Side-chain changes in a nanobody designed against Lonsdalea FliT

Target, flagellar biosynthesis protein FliT: MEASKSVLACYQQILELSDRMLALAKKTKWAELIEVEQLYLEAVGLLPGLIEYNNKVSSVEQRRIKQCLDTILENETLITQLLESRMNELRGLIGQSVRQQSVNAAYHKFADGDSMLPGGGKE

Starting nanobody: QVQLQESGGGLVQAGGSLRLSCAASGSIVSFLMSGWYRQAPGKQRELVAVIFRRRTLYADSVKGRFTISRDNAKNTVYLQMDSLRPEDTAVYYCNAIEASNLGQEYWGQGTQVTVSS

Co-folded model of the target and the binder:
């Protein structure tokens, strides 16, 4: 049964996808992580307008949404750390491999967002 | 009060390029997410590109042609639009969700992009 989608339900969906991404990163399943990332970002892209449409969010719902967001951001940090660790390990190997191609693709998607490049150390 | 202001729209021939900017005016706030949406006459507003933390997402119709980017120092989000087609004609809106207040989102007023044959 599909009820009216709420902002909280949308954040809960984003959290579920974020947890899946972390699990895939821990298992080094980088190609699958990229596929789940598409679903994750599609869910994030649905937030605009949904907030506008739903008018107001109760203080209880706001607290629950914040709990979801806090976990989502924690997952983002852990996924990034796992990717950076794997990239560093793989850079120690001369010559490129199929696994390196998958990690490179995932790394470039994460690195294209907010800066982890030179000057990004203030995070 | 924060307002988003788009700029960079206009008329361009097919195959050409435009770069849209979305700058916050008023108080400086930190944004969790920013994105570009577009609406052609008689159609629903659709997602074009989203930037969330370090991740980007593009609509299938613009992949490989459009690039979203962010300048945190200027609190500005850009949309580089290359290889423009008449189908890209629309009003382009930027959107942002405030990092410290999850119920607060902002929309720009829109900028017209017109791509002629």
């Amino acid at each position: 049964m599909e009820a009216s989608k709420s902002v909280l339900a949308c954040y809960q969906q984003i959290l579920e996808l974020s947890d899946r991404m972390l699990a895939l990163a821990k298992k080094t399943k980088w190609a699958e992580l990229i596929e789940v990332e598409q679903l994750y970002l599609e869910a994030v892209g649905l937030l605009p307008g949904l907030i506008e449409y739903n008018n107001k969010v109760s203080s209880v719902e706001q607290r629950r949404i914040k709990q979801c967001l806090d976990t989502i951001l924690e997952n983002e940090t852990l996924i990034t750390q796992l990717l950076e660790s794997r990239m560093n390990e793989l850079r120690g190997l001369i010559g490129q491999s199929v696994r390196q191609q998958s990690v490179n693709a995932a790394y470039h998607k994460f690195a294209d967002g907010d800066s982890m490049l030179p000057g990004g150390g203030k995070e | 009060q924060v307002q988003l202001q788009e700029s960079g729209g206009g008329l361009v021939q097919a195959g050409g390029s435009l770069r849209l900017s979305c700058a916050a005016s008023g108080s400086i706030v930190s944004f969790l997410m920013s994105g570009w949406y577009r609406q052609a006459p008689g159609k629903q507003r659709e997602l074009v590109a989203v930037i969330f933390r370090r991740r980007t997402l593009y609509a299938d119709s613009v992949k490989g042609r459009f690039t979203i980017s962010r300048d945190n120092a200027k609190n500005t989000v850009y949309l580089q639009m290359d290889s423009l087609r008449p189908e890209d004609t629309a009003v382009y809106y930027c959107n942002a969700i405030e990092a410290s207040n999850l119920g607060q989102e902002y929309w720009g007023q829109g900028t017209q992009v017109t791509v002629s044959s």

The site was largely helical. In the starting model, CDR2 lay over target Leu41, beside acidic Glu37 and Glu76. CDR1, CDR3 and framework residues surrounded target Pro48, and CDR3 extended to target Ile65 and Leu69. All structures were computed, so every effect on binding is a prediction and none a measurement. Residues are numbered sequentially along each chain, not by an antibody scheme. Changes were made to the parent, meaning the best binder at that point.

1. R53K/R54N changed two CDR2 arginines: Arg53 grazed target Leu73 and Thr77, and Arg54 rested on target Phe110 and Met116. The predicted effect was to leave binding about as it was, and the parent was kept. Lys53 met target Glu76, while Asn54 had no stable partner, suggesting that the Arg54 contacts were dispensable.

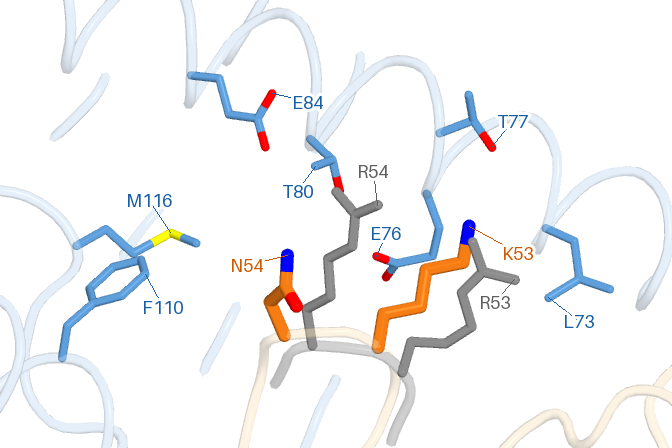
R53K/R54N near target Leu73, Glu76, Phe110 and Met116, with old side chains gray, new ones orange and target residues blue. Throughout, dashed lines are the polar contacts of just the one model drawn; the discussion ignores those that don't recur across predictions.

2. R53Y/T56V replaced Arg53, at the edge of target Leu73 and Thr77, and CDR2 Thr56, which brushed target Leu41. Predicted affinity turned out lower, and the candidate was dropped. It could not be placed reliably on the target, so no contacts explained the loss.

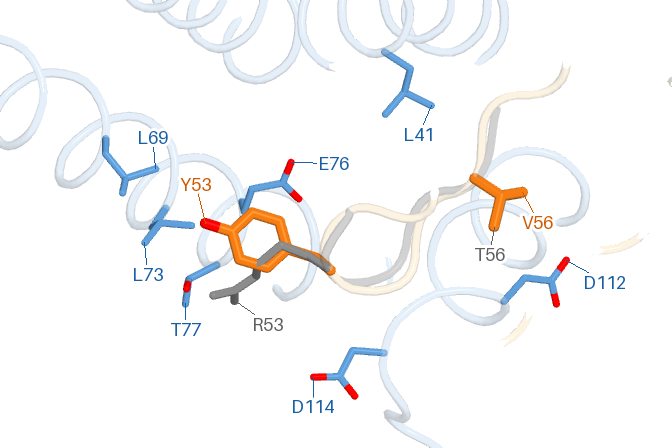
R53Y/T56V laid onto the parent's pose, near target Leu41, Leu73 and Thr77.

3. L32Y altered a CDR1 leucine lying against target Leu73. This binder was predicted to hold the target less tightly and was discarded. Its placement was uncertain, but the larger, hydroxyl-bearing ring may have fitted poorly against this aliphatic surface.

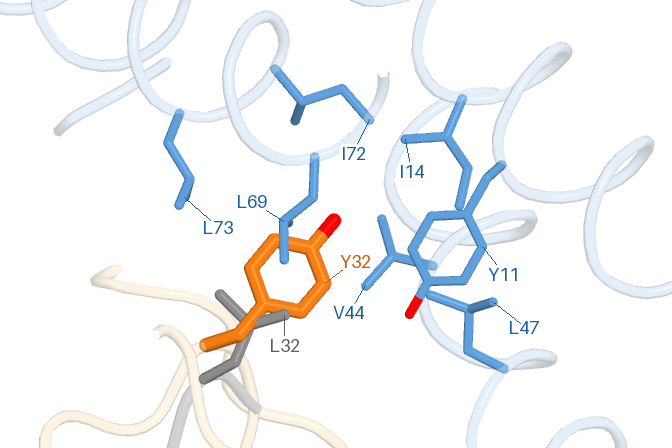
L32Y among target Tyr11, Leu69, Ile72 and Leu73.

4. L57Y replaced a CDR2 leucine that contacted target Leu41 and Glu42. The candidate was a far stronger predicted binder and became the parent. Tyr57 kept both contacts, reached target Gln38 and hydrogen-bonded to target Glu42. A ring with a polar tip plausibly suited this partly hydrophobic, partly polar patch, at least in this parent.

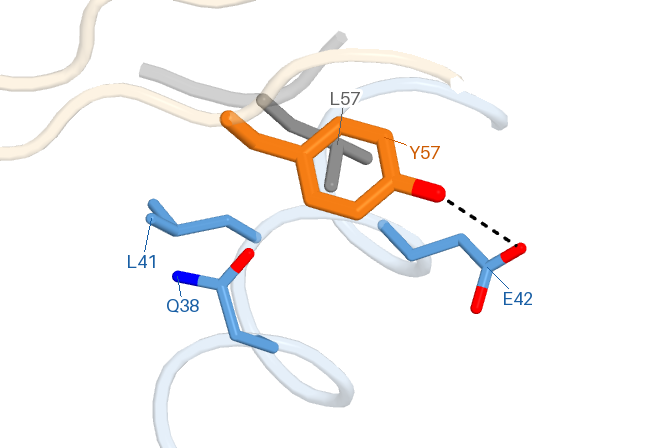
L57Y beside target Gln38, Leu41 and Glu42.

5. L32Y/R55Y changed Leu32, now against target Leu69, and CDR2 Arg55, which touched target Met21 and Leu41 and formed salt bridges with target Glu37 and Glu76. Modeling suggested that the binder lost a great deal of affinity, and the parent stood. No dependable pose emerged. L32Y had been unfavorable alone, so the loss could not simply be assigned to removing the salt bridges.

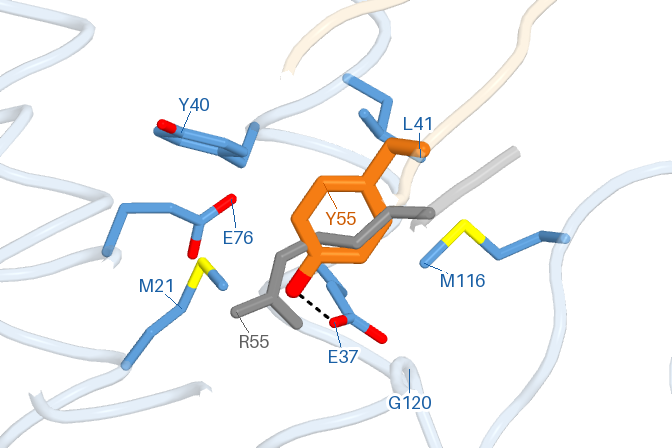
R55Y with target Met21, Glu37, Leu41 and Glu76.

6. F52Y/R54I altered CDR2 Phe52, seated on target Tyr40, Leu41 and Glu76, and Arg54, which now made a salt bridge to target Glu84 and a backbone hydrogen bond to target Gly119. The computed effect was to weaken binding, and neither change was kept. Tyr52 lost target Tyr40, and Ile54 made no lasting contact. Binder Arg53 also left target Glu76, although Thr56 gained a backbone hydrogen bond with target Gln38. Burying the new hydroxyl may have been costly, but the changes were not separated.

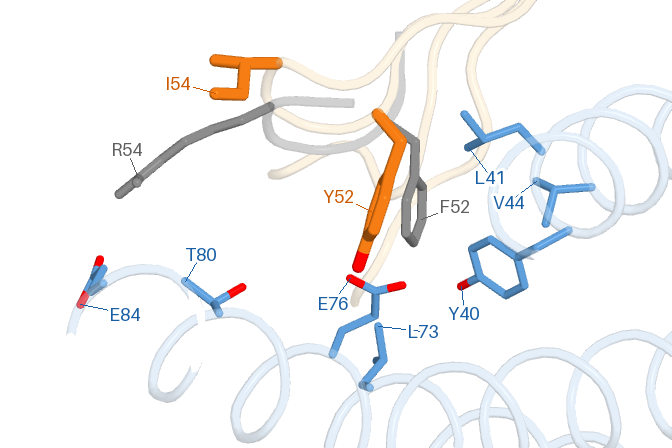
F52Y/R54I with target Tyr40, Leu41, Glu76 and Glu84.

7. L102P/G103S changed CDR3, where Leu102 contacted target Ile65 and Gly103 skimmed target Tyr11 and Ile51. Predicted affinity came out higher, and both changes were carried forward. Pro102 nestled against target Tyr11, Ile65, Lys66 and Leu69, with a backbone hydrogen bond to that tyrosine, and Ser103 met target Val57. Binder Arg45, Phe52 and Arg53 picked up target Glu52, Val44 and Leu73, respectively, while Tyr57 lost target Gln38. Adding proline and removing glycine may together have stiffened the loop in a complementary shape.

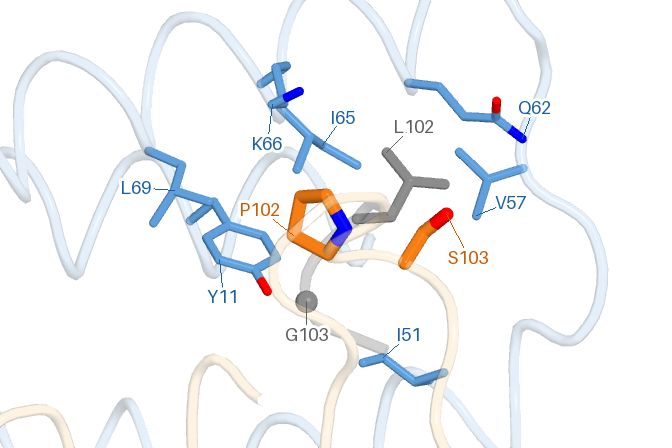
L102P/G103S with target Tyr11, Val57, Ile65, Lys66 and Leu69.

8. F52T/R55K replaced the ring covering target Tyr40, Leu41, Val44 and Glu76, and the arginine bridging target Glu37 and Glu76. The resulting binder was expected to bind less tightly and was set aside. Thr52 only grazed target Leu41, and Lys55 kept the Glu37 salt bridge but not the other. Lost aromatic packing was a plausible cause, although this candidate did not isolate it.

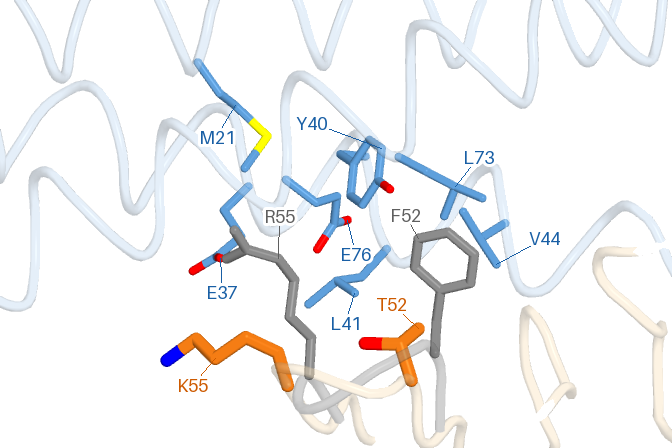
F52T/R55K with target Glu37, Tyr40, Leu41, Val44 and Glu76.

9. A99L/E105S changed two CDR3 residues. Ala99 lay just within reach of target Lys66 and Leu69. Glu105 contacted target Pro48, Ile51 and Glu52, hydrogen-bonding to the backbone of the last while sitting near its negative charge. The candidate was a stronger predicted binder and became the parent. Ser105 touched only target Ile51, Leu99 remained peripheral, and Arg55 gained target Tyr40. Relief of charge repulsion may have outweighed the lost hydrogen bond, though neither change was tested alone.

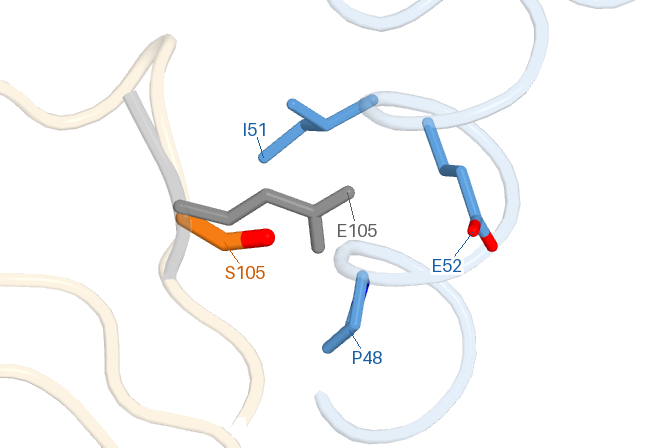
E105S beside target Pro48, Ile51 and Glu52.

10. Y57L/S103V reverted Tyr57, which lay on target Gln38, Leu41 and Glu42, and replaced Ser103, next to target Val57. Modeling suggested that the binder retained its affinity, and the parent stayed. Leu57 contacted the same residues, while Val103 added target Gln62 and Ile65. Either this packing offset the reversion, or tyrosine mattered less in this parent, where its hydrogen bond was absent.

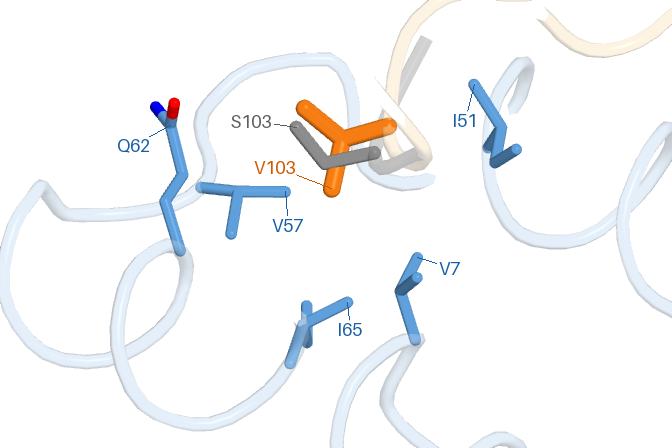
S103V with target Val57, Gln62 and Ile65.

11. S100D/S103T altered CDR3 Ser100, which brushed target Lys66, and Ser103, on target Val57. The changes left predicted binding essentially as it was and were not adopted. Thr103 added target Ile65, but Asp100 formed no salt bridge with the target lysine, perhaps being too peripheral.

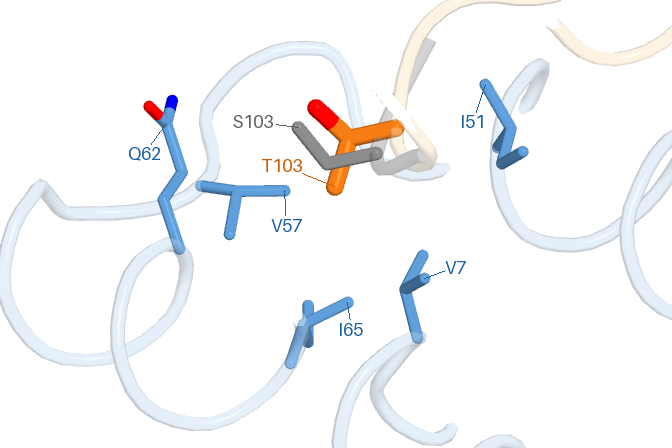
S103T with target Ile51, Val57 and Ile65.

12. N95Y/L99D changed CDR3 Asn95, against target Pro48, and Leu99, in slight contact with target Leu69 and Leu73. Computed affinity was about unchanged, and the parent remained. Tyr95 stayed on the proline, and Asp99 made a backbone hydrogen bond with target Lys66. Binder Met33 and Tyr37 lost target Pro48, suggesting that the larger ring merely redistributed packing.

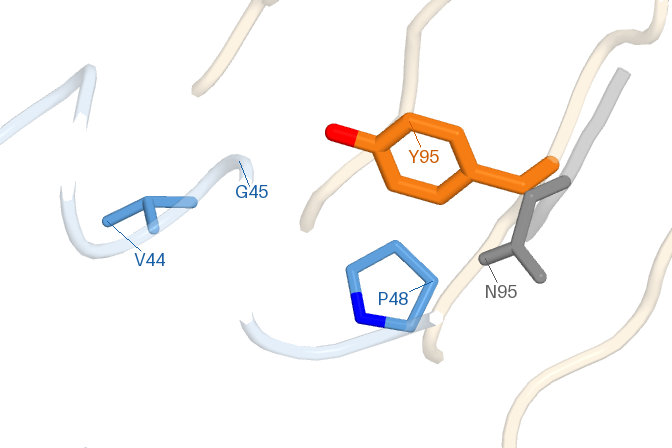
N95Y beside target Val44, Gly45 and Pro48.

13. R53V/L99K replaced Arg53, now on target Leu73, and Leu99, at the fringe of target Leu69 and Leu73. This binder was predicted to bind about as tightly as the parent, which was kept. Val53 largely withdrew from target Leu73 as Lys99 took it up, possibly an even exchange between long side chains.

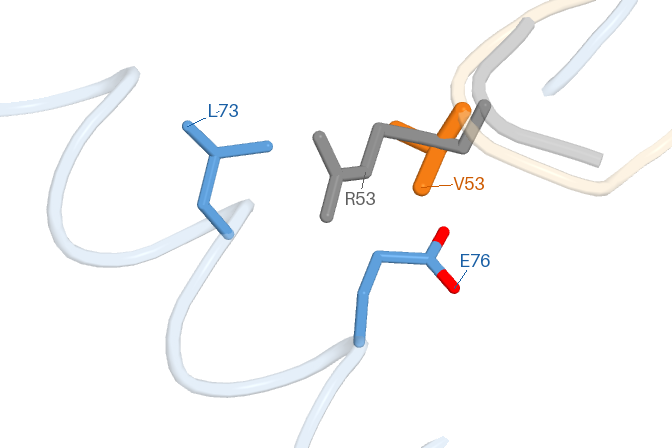
R53V beside target Leu73 and Glu76.

14. V50I/T56V changed two marginal CDR2 contacts: Val50, near target Leu41, Val44 and Gly45, and Thr56, near target Leu41. The candidate was modeled as an equally effective binder and was not taken forward. Ile50 settled onto target Leu41 and Val44, while Val56 stayed marginal. Binder Leu47 and Ile97 lost target Gly45 and Ile51, respectively, which may have canceled any benefit.

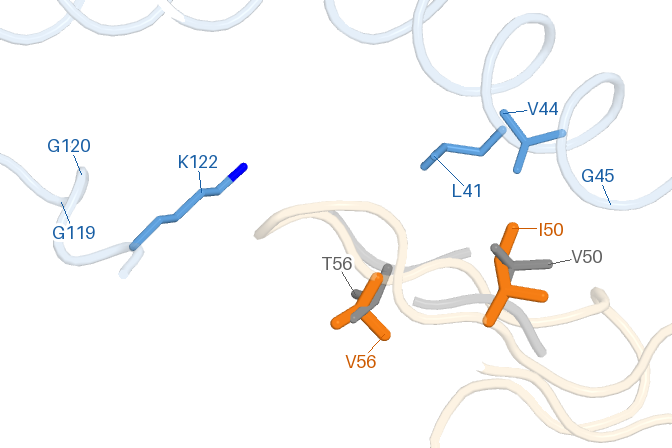
V50I/T56V with target Leu41, Val44 and Gly45.

15. V50I/R55E enlarged the same lightly engaged valine and reversed the charge of Arg55, which contacted target Tyr40 and Leu41 and bridged target Glu37 and Glu76. Modeling indicated that affinity was retained, and the parent stood. Ile50 met target Val44 and Gly45, while Glu55 touched target Leu41 and lay near the like-charged Glu37. Binder Arg53 formed a salt bridge with target Glu76, which may have compensated.

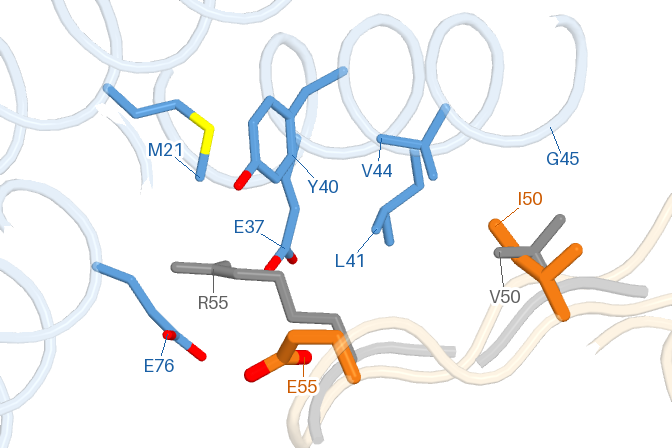
V50I/R55E with target Glu37, Leu41, Val44 and Glu76.

16. R55K/S105T changed Arg55, between target Glu37 and Glu76, and Ser105, on target Ile51. The pair made no appreciable difference to predicted binding and was not adopted. Lys55 lost target Tyr40 but kept both salt bridges, and Thr105 kept target Ile51, consistent with conservative replacements.

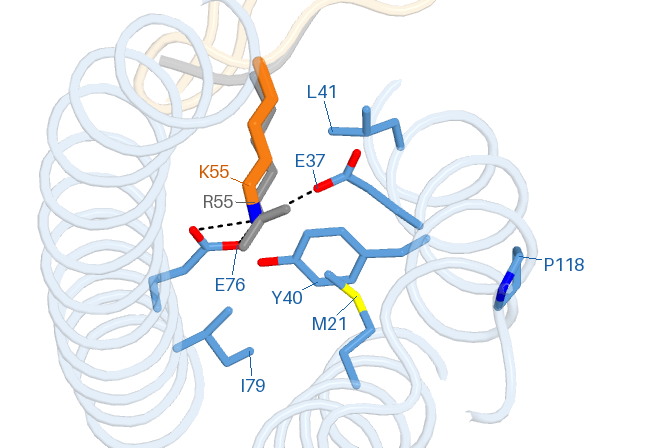
R55K with target Glu37, Tyr40, Leu41 and Glu76.

The best design was candidate 9, carrying L57Y/A99L/L102P/G103S/E105S. Its interface was modeled with confidence, and it was predicted to bind far better than the starting nanobody.

Final nanobody: QVQLQESGGGLVQAGGSLRLSCAASGSIVSFLMSGWYRQAPGKQRELVAVIFRRRTYYADSVKGRFTISRDNAKNTVYLQMDSLRPEDTAVYYCNAIELSNPSQSYWGQGTQVTVSS

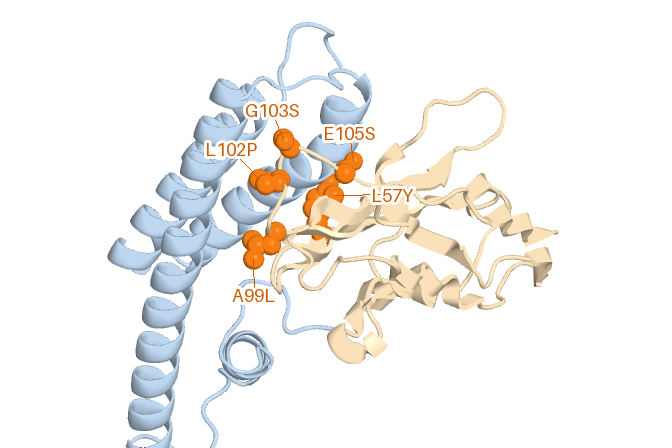
The final complex, with the target pale blue, the binder pale orange and side chains differing from the start as orange spheres.

Overall, the predictions favored a largely hydrophobic interface: binder Phe52 on target Tyr40, Leu41 and Val44, binder Leu32 near target Leu69, and binder Met33, Tyr37 and Trp107, never varied, around target Pro48. They favored tyrosine at binder position 57, although leucine sufficed alongside Val103. In CDR3 they favored Pro102 followed by serine or threonine, and a small neutral residue at 105 in place of an acid near target Glu52. Binder position 99 accepted varied chemistry, and the Arg55 salt bridges appeared replaceable. The predictions argued against tyrosine at binder position 32 and, on evidence from paired changes only, against R53Y/T56V and against shrinking or hydroxylating Phe52.